The target was the DUF6440 domain-containing protein from Peptoniphilus.

Target sequence: MFKDKDDKRFIKIFKERAFTESMEILLDTETGVNYLYVGAGYGMGITPLLGPDGKVVVSSQREIENYKERM

Starting binder sequence: DELVRKNIRKAIKLLKQGPPSSTIKPILDFLFNAQLYLDKLEEIEEEGEELDEEELEDLEDAAYDAFSIKMAKFMAFLAQQ

Modelled complex:
Amino acid sequence: MFKDKDDKRFIKIFKERAFTESMEILLDTETGVNYLYVGAGYGMGITPLLGPDGKVVVSSQREIENYKERM
Amino acid sequence: DELVRKNIRKAIKLLKQGPPSSTIKPILDFLFNAQLYLDKLEEIEEEGEELDEEELEDLEDAAYDAFSIKMAKFMAFLAQQ
Repeated sequence: MFKDKDDKRFIKIFKERAFTESMEILLDTETGVNYLYVGAGYGMGITPLLGPDGKVVVSSQREIENYKERM
Repeated sequence: DELVRKNIRKAIKLLKQGPPSSTIKPILDFLFNAQLYLDKLEEIEEEGEELDEEELEDLEDAAYDAFSIKMAKFMAFLAQQ
């Protein structure tokens, strides 16, 4: 019944794993905001990517569509 | 492969330093395409267990060629920093 189960709000545009930590970059397709996610040991953190003015870095709708087409 | 991973580490280091907003998108573009390249290499090696060395090399070279423009752009970007 739900035809949008595969329509993800957050997409991973980058993911790296090492033995002791992982790092991902997540893109919120609703707002365009990019997030940096870091997991290490039992701790993890997530932050929006911020410019030097402290404002979030936003991907345009065109950029979001380009990522989706290449994934 | 070593050069690609070295530049991935540089890109991550730059992101962690809080770079100017205008530089973040080029860094993200590089990281996205570098991951696609490394994923393609892994696929080639998994599917190519029965290929001879020349066939594997040709597939890996083609994958790098597709990525190479993105690598060159990122390296030029680094030189301007």

All structures and binding effects described here were predicted by computation, and none was measured in a laboratory.

With arginine in place of both Ile24 and Lys25, in binder helix 2, the first candidate was predicted to underperform the starting design. Neither binder could be placed reliably on the target, so contacts offered no explanation. The starting sequence remained the working design.

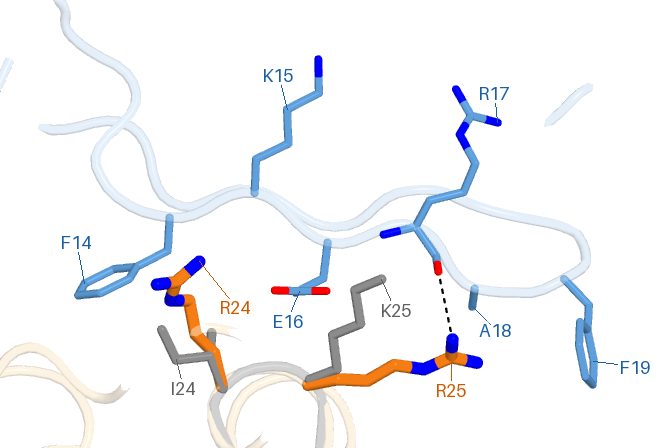
Arginine in place of Ile24 and Lys25 near target Phe14 to Phe19, with the old binder laid onto the new pose (old side chains gray, new ones orange, target residues blue). Each close-up shows one of several predicted models, with close polar atoms joined by dashes; some don't hold up in repeat predictions, and the text doesn't count them.

With glycine introduced in place of Ser21 and phenylalanine in place of Leu31, predicted affinity fell. These helix 2 replacements left the binding mode unresolved, and both were dropped.

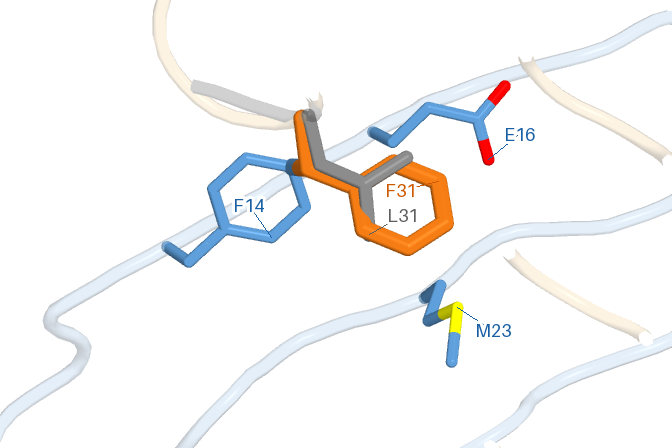
Phenylalanine in place of Leu31 near target Phe14, Glu16 and Met23, with the old binder laid onto the new pose.

The candidate with aspartate in place of Asn33 was predicted to bind far better. The binder now adopted a well-defined position, with Asp33 in helix 2 forming a salt bridge to target Arg70. Adding a negative charge with little change in shape plausibly anchored the helix to that arginine. This became the working design.

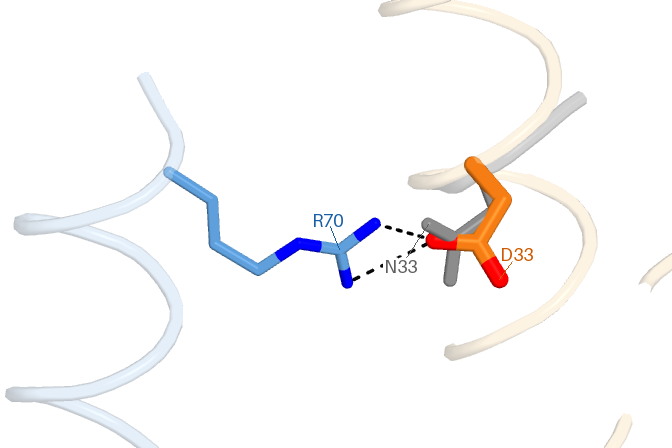
Aspartate in place of Asn33, with target Arg70.

For predicted binding, valine in place of Ile12 together with leucine in place of Phe32 was very harmful. Ile12, in helix 1, had rested against target Phe14, Glu16 and Met23, and Phe32, in helix 2, against target Ile13, Tyr67, Arg70 and Met71. The candidate no longer docked reliably, perhaps because one or both smaller side chains left these surfaces poorly covered.

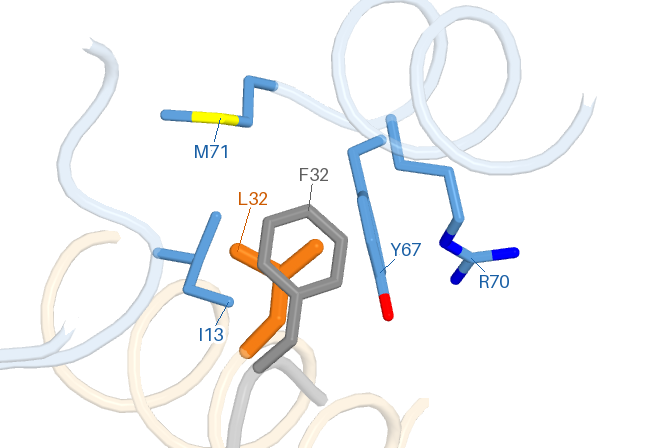
Leucine in place of Phe32, with target Ile13, Tyr67, Arg70 and Met71.

The binder carrying leucine in place of Lys25 roughly matched the working design in predicted binding. The lysine had formed a salt bridge with target Glu63 and a hydrogen bond to the backbone of target Val58, whereas leucine lay against target Val57. Some contacts elsewhere were lost, but new salt bridges from binder Lys16 to target Glu16 and from binder Asp29 to target Arg70 may have compensated. Lys25 was retained.

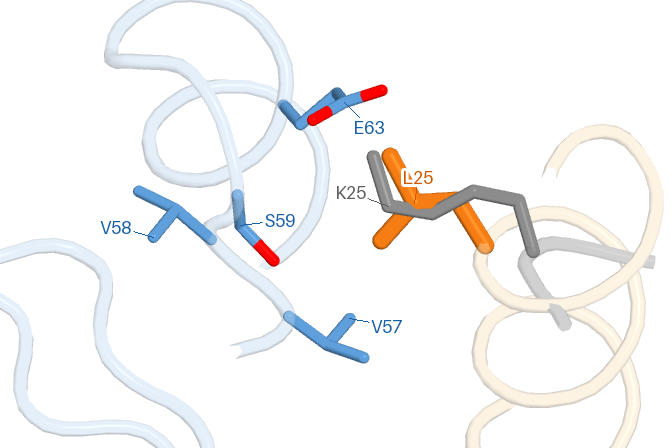
Leucine in place of Lys25, with target Val57, Val58, Ser59 and Glu63.

With valine in place of Leu31, the binder was expected to fall far short of the working design. Leu31 had contacted the ring of target Phe14, and the candidate had no dependable placement. The shorter, beta-branched valine may have reached the ring poorly or weakened helix 2.

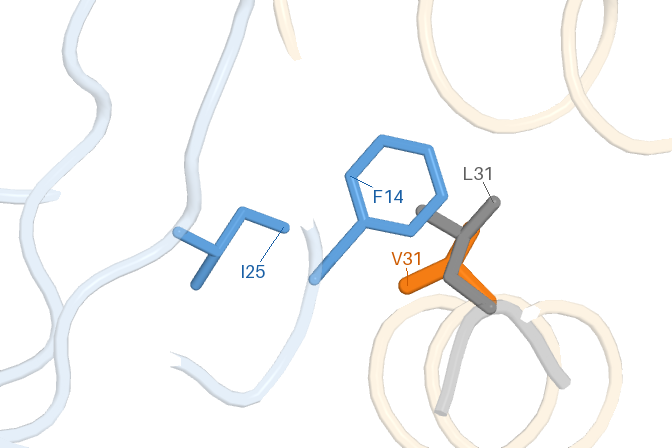
Valine in place of Leu31, with target Phe14 and Ile25.

With tyrosine introduced in place of Leu31, predicted affinity fell sharply. The binding mode again became uncertain, suggesting that the space beside target Phe14 did not suit a bulky ring with a polar hydroxyl either.

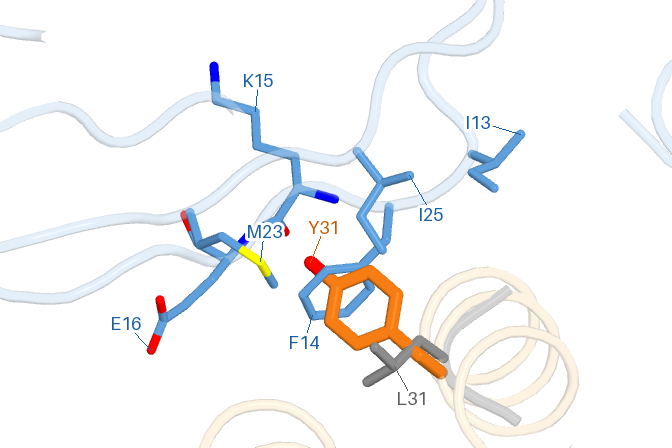
Tyrosine in place of Leu31, overlaid on the earlier pose near target Ile13 to Glu16, Met23 and Ile25.

The candidate with alanine in place of Val4 and glutamate in place of Leu51 was predicted to bind far worse. Neither Val4, in helix 1, nor Leu51, in a loop, had touched the target consistently, yet reliable docking was lost. The contacts did not explain this, although an effect on the binder's fold was possible.

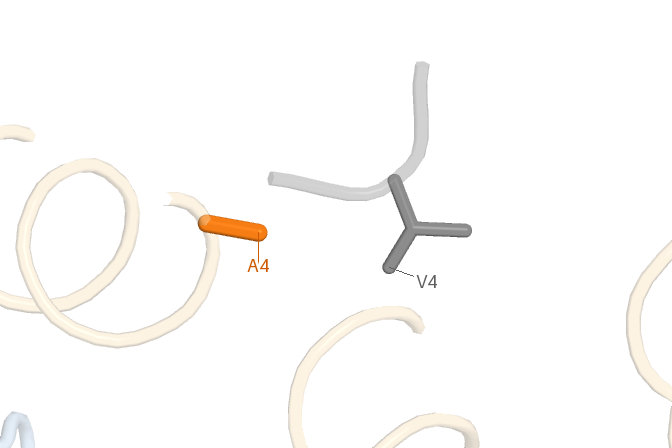
Alanine in place of Val4, overlaid on the earlier pose, with no target residue nearby.

For modelled binding, valine in place of Ser21 was harmful. Both side chains lay against Pro52 in a target loop, so the contacts gave no clear reason for the decline.

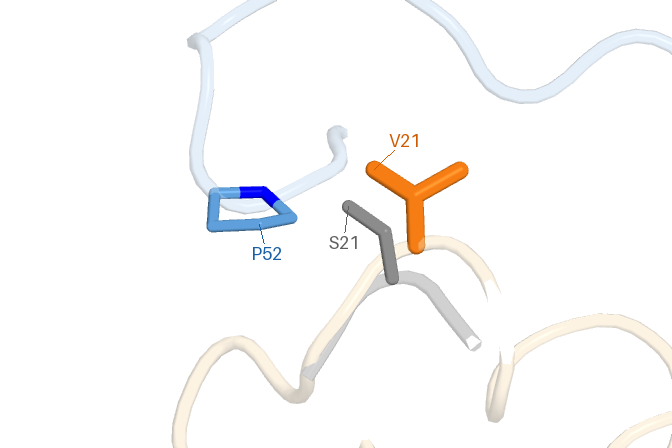
Valine in place of Ser21, with target Pro52.

The binder carrying glutamine in place of Asp33 underperformed the working design in predicted binding. The salt bridge to target Arg70 gave way to a glancing contact, and binder Leu15 lost touch with target Ile25. Together with the original asparagine, this suggested that a neutral amide could not stand in for the negative charge.

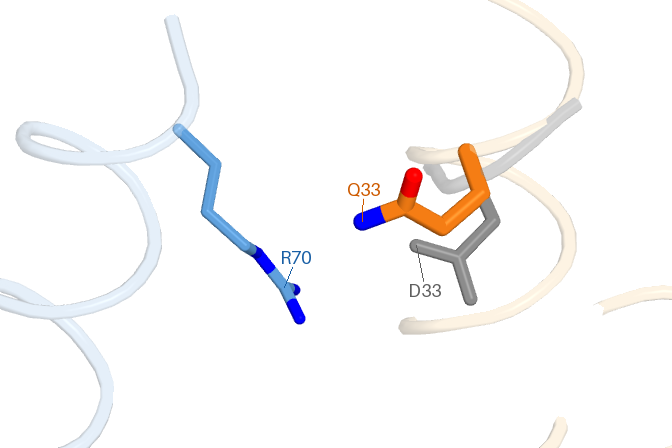
Glutamine in place of Asp33, with target Arg70.

With isoleucine in place of Gln35, the binder was predicted to trail the working design by a wide margin. Gln35, in helix 2, had contacted target Phe14 and hydrogen-bonded to the backbone of target Lys12, Ile13 and Lys15. An isoleucine side chain cannot make such bonds to a strand, which may explain why no trustworthy binding mode emerged.

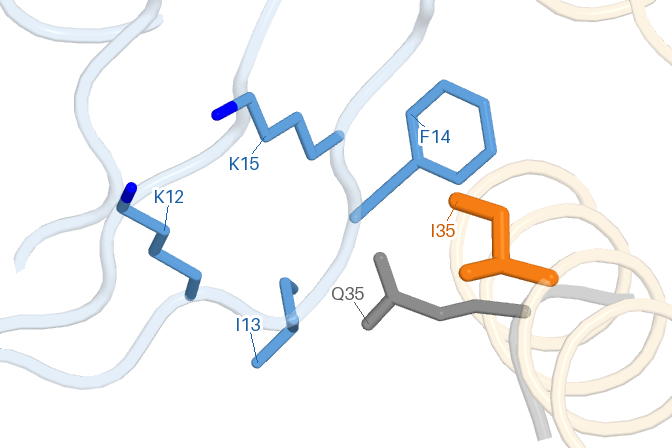
Isoleucine in place of Gln35, overlaid on the earlier pose near target Lys12 to Lys15.

With lysine introduced in place of Pro26 and aspartate in place of Met75, predicted affinity rose. Neither position contacted the target steadily, before or after. Elsewhere, binder Lys25 gained packing against target Val57 and Glu63, as did binder Leu28 against target Ile13, while binder Leu15 and Ser21 lost contacts. Removing a proline may have let helix 2 settle differently, but its effect could not be separated from that of Asp75 in helix 3. Both replacements entered the working design.

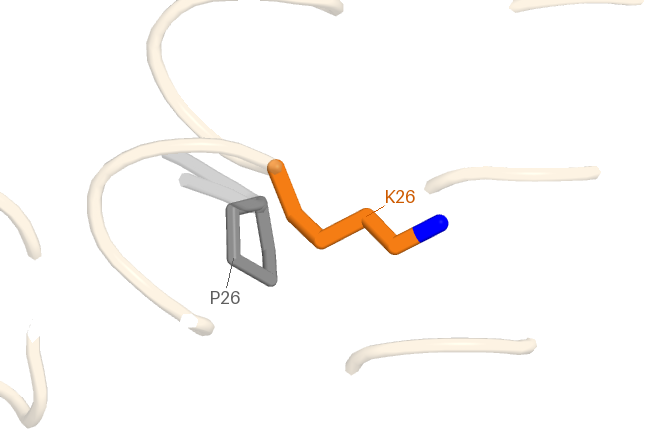
Lysine in place of Pro26, with no target residue nearby.

The candidate with tryptophan in place of Leu31 was predicted to bind far worse. Like the valine and tyrosine candidates, it could not be positioned with confidence, implying that the contact with target Phe14 depended on leucine's size and shape.

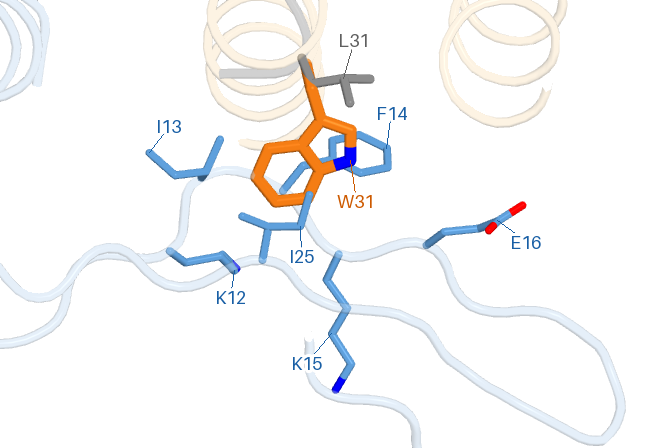
Tryptophan in place of Leu31, overlaid on the earlier pose near target Lys12 to Glu16 and Ile25.

For predicted binding, proline in place of Lys16 combined with glutamate in place of Gln35 was very harmful. Glu35 kept glutamine's hydrogen bond to the backbone of target Lys15 and added salt bridges to target Lys12 and Arg17, so its contacts did not account for the loss. Binder position 16 made no lasting target contact in either design, though proline might have distorted helix 1.

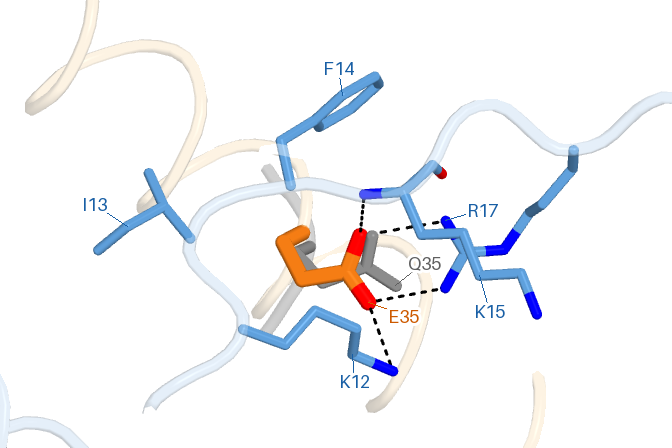
Glutamate in place of Gln35, with target Lys12 to Lys15 and Arg17.

The binder carrying asparagine in place of Lys16 and methionine in place of Gln35 fell far below the working design in predicted binding. Met35 lay along target Ile13, Phe14 and Lys15 without the backbone hydrogen bond. Binder Ile12 and Leu28 lost contact with target Glu16 and Ile13, respectively, although binder Asp39 gained a salt bridge to target Lys15. The missing hydrogen bond was a plausible cause, but an indirect effect of Asn16 could not be excluded.

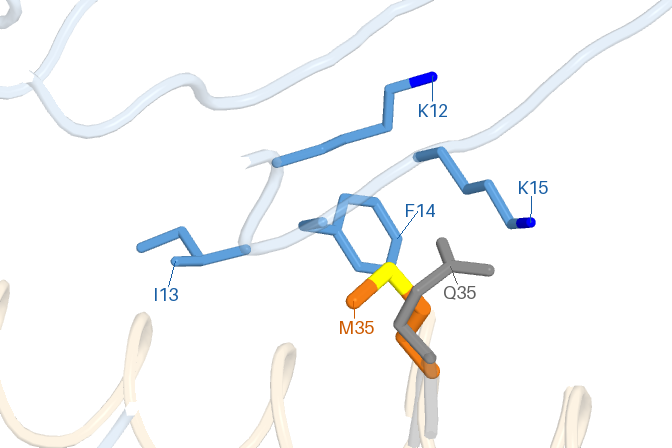
Methionine in place of Gln35, with target Lys12 to Lys15.

With glutamine in place of Lys25 and serine in place of Asp33, the binder was expected to underperform the working design severely. Gln25 still touched target Glu63 and Ser33 hydrogen-bonded to target Arg70, but both salt bridges were gone. Because uncharged leucine had been tolerated at position 25, losing Asp33 seemed the likelier cause, though neither replacement was tested alone.

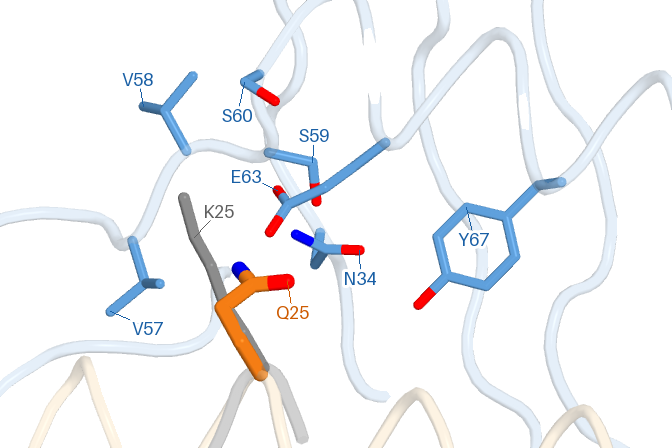
Glutamine in place of Lys25, with target Val57 to Ser60, Glu63 and Tyr67.

With lysine introduced in place of Arg5, predicted affinity held about steady. The replacement preserved the positive charge at a helix 1 position that had no persistent target contact with either residue. The working design was left unchanged.

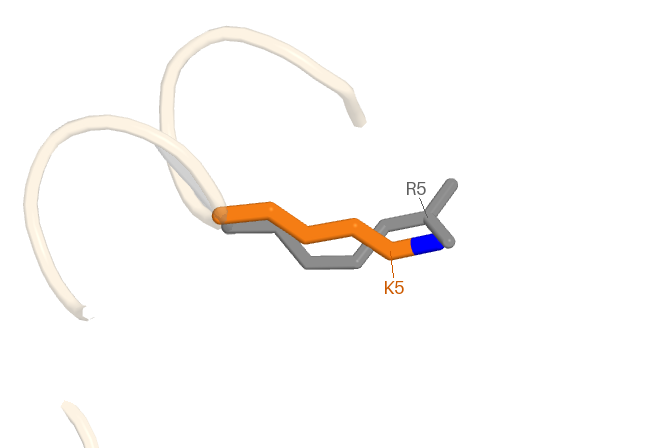
Lysine in place of Arg5, with no target residue nearby.

The candidate with threonine in place of Ile8 and isoleucine in place of Phe32 was predicted to bind far worse. Ile8, in helix 1, had helped cover target Phe14, while Phe32 had spanned target Ile13, Tyr67, Arg70 and Met71. Added polarity at the first site, loss of the ring at the second, or both could explain why docking became uncertain.

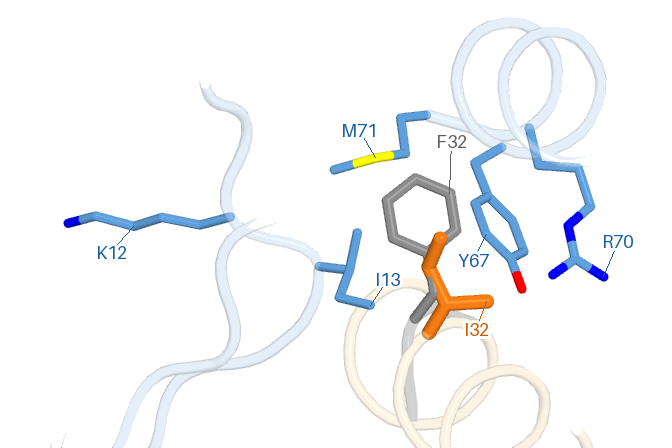
Isoleucine in place of Phe32, with target Lys12, Ile13, Tyr67, Arg70 and Met71.

For predicted binding, lysine in place of Arg5 together with tryptophan in place of Phe77 was beneficial. Since Lys5 alone had made little difference, the gain probably came from Trp77 in helix 3, by itself or in combination. Neither position engaged the target steadily before or after, leaving the mechanism unexplained. Both replacements were kept.

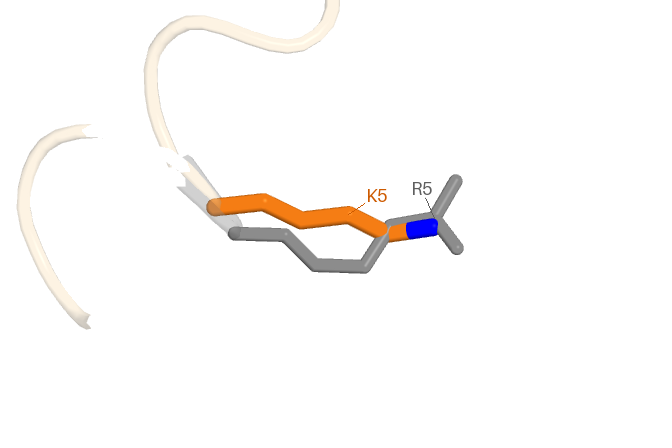
Lysine in place of Arg5, with no target residue close enough to draw.

This last candidate was the best overall, with a confidently modelled interface and far better predicted binding than the starting design. It carried five new residues: Lys5, Lys26, Asp33, Asp75 and Trp77.

Final binder sequence: DELVKKNIRKAIKLLKQGPPSSTIKKILDFLFDAQLYLDKLEEIEEEGEELDEEELEDLEDAAYDAFSIKMAKFDAWLAQQ

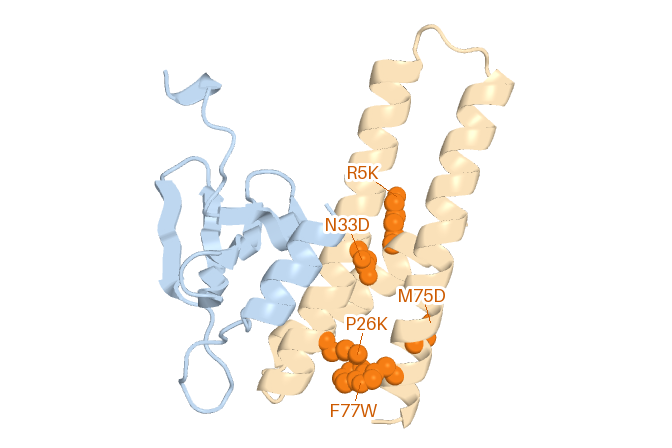
The whole final complex, with the target pale blue, the binder pale orange and the side chains that differ from the start as orange spheres.

Overall, the predictions favored an interface carried by binder helix 2, with support from helix 1. At its hydrophobic center, binder Ile8, Ile12 and Leu31 gathered around target Phe14, and the aromatic ring of binder Phe32 met target Ile13, Tyr67, Arg70 and Met71. Binder Leu28 extended this surface to target Ile13, Ile25 and Leu49, and binder Ile24 to target Val57.

Around that center, the predictions favored aspartate at binder position 33, which shared target Arg70 with binder Asp29, and glutamine at position 35 to hydrogen-bond to the target strand's backbone. Binder Asp39 paired with target Lys12, and binder Lys25 with target Glu63, although the latter bridge appeared replaceable. Away from the interface, Lys26 with Asp75, and Trp77 with Lys5, were preferred. The binder changes to avoid were a shorter or aromatic side chain at position 31, a neutral one at 33, a purely hydrophobic one at 35, and valine at 21. Smaller side chains at 8, 12 and 32 were also disfavored, though only on the evidence of paired replacements.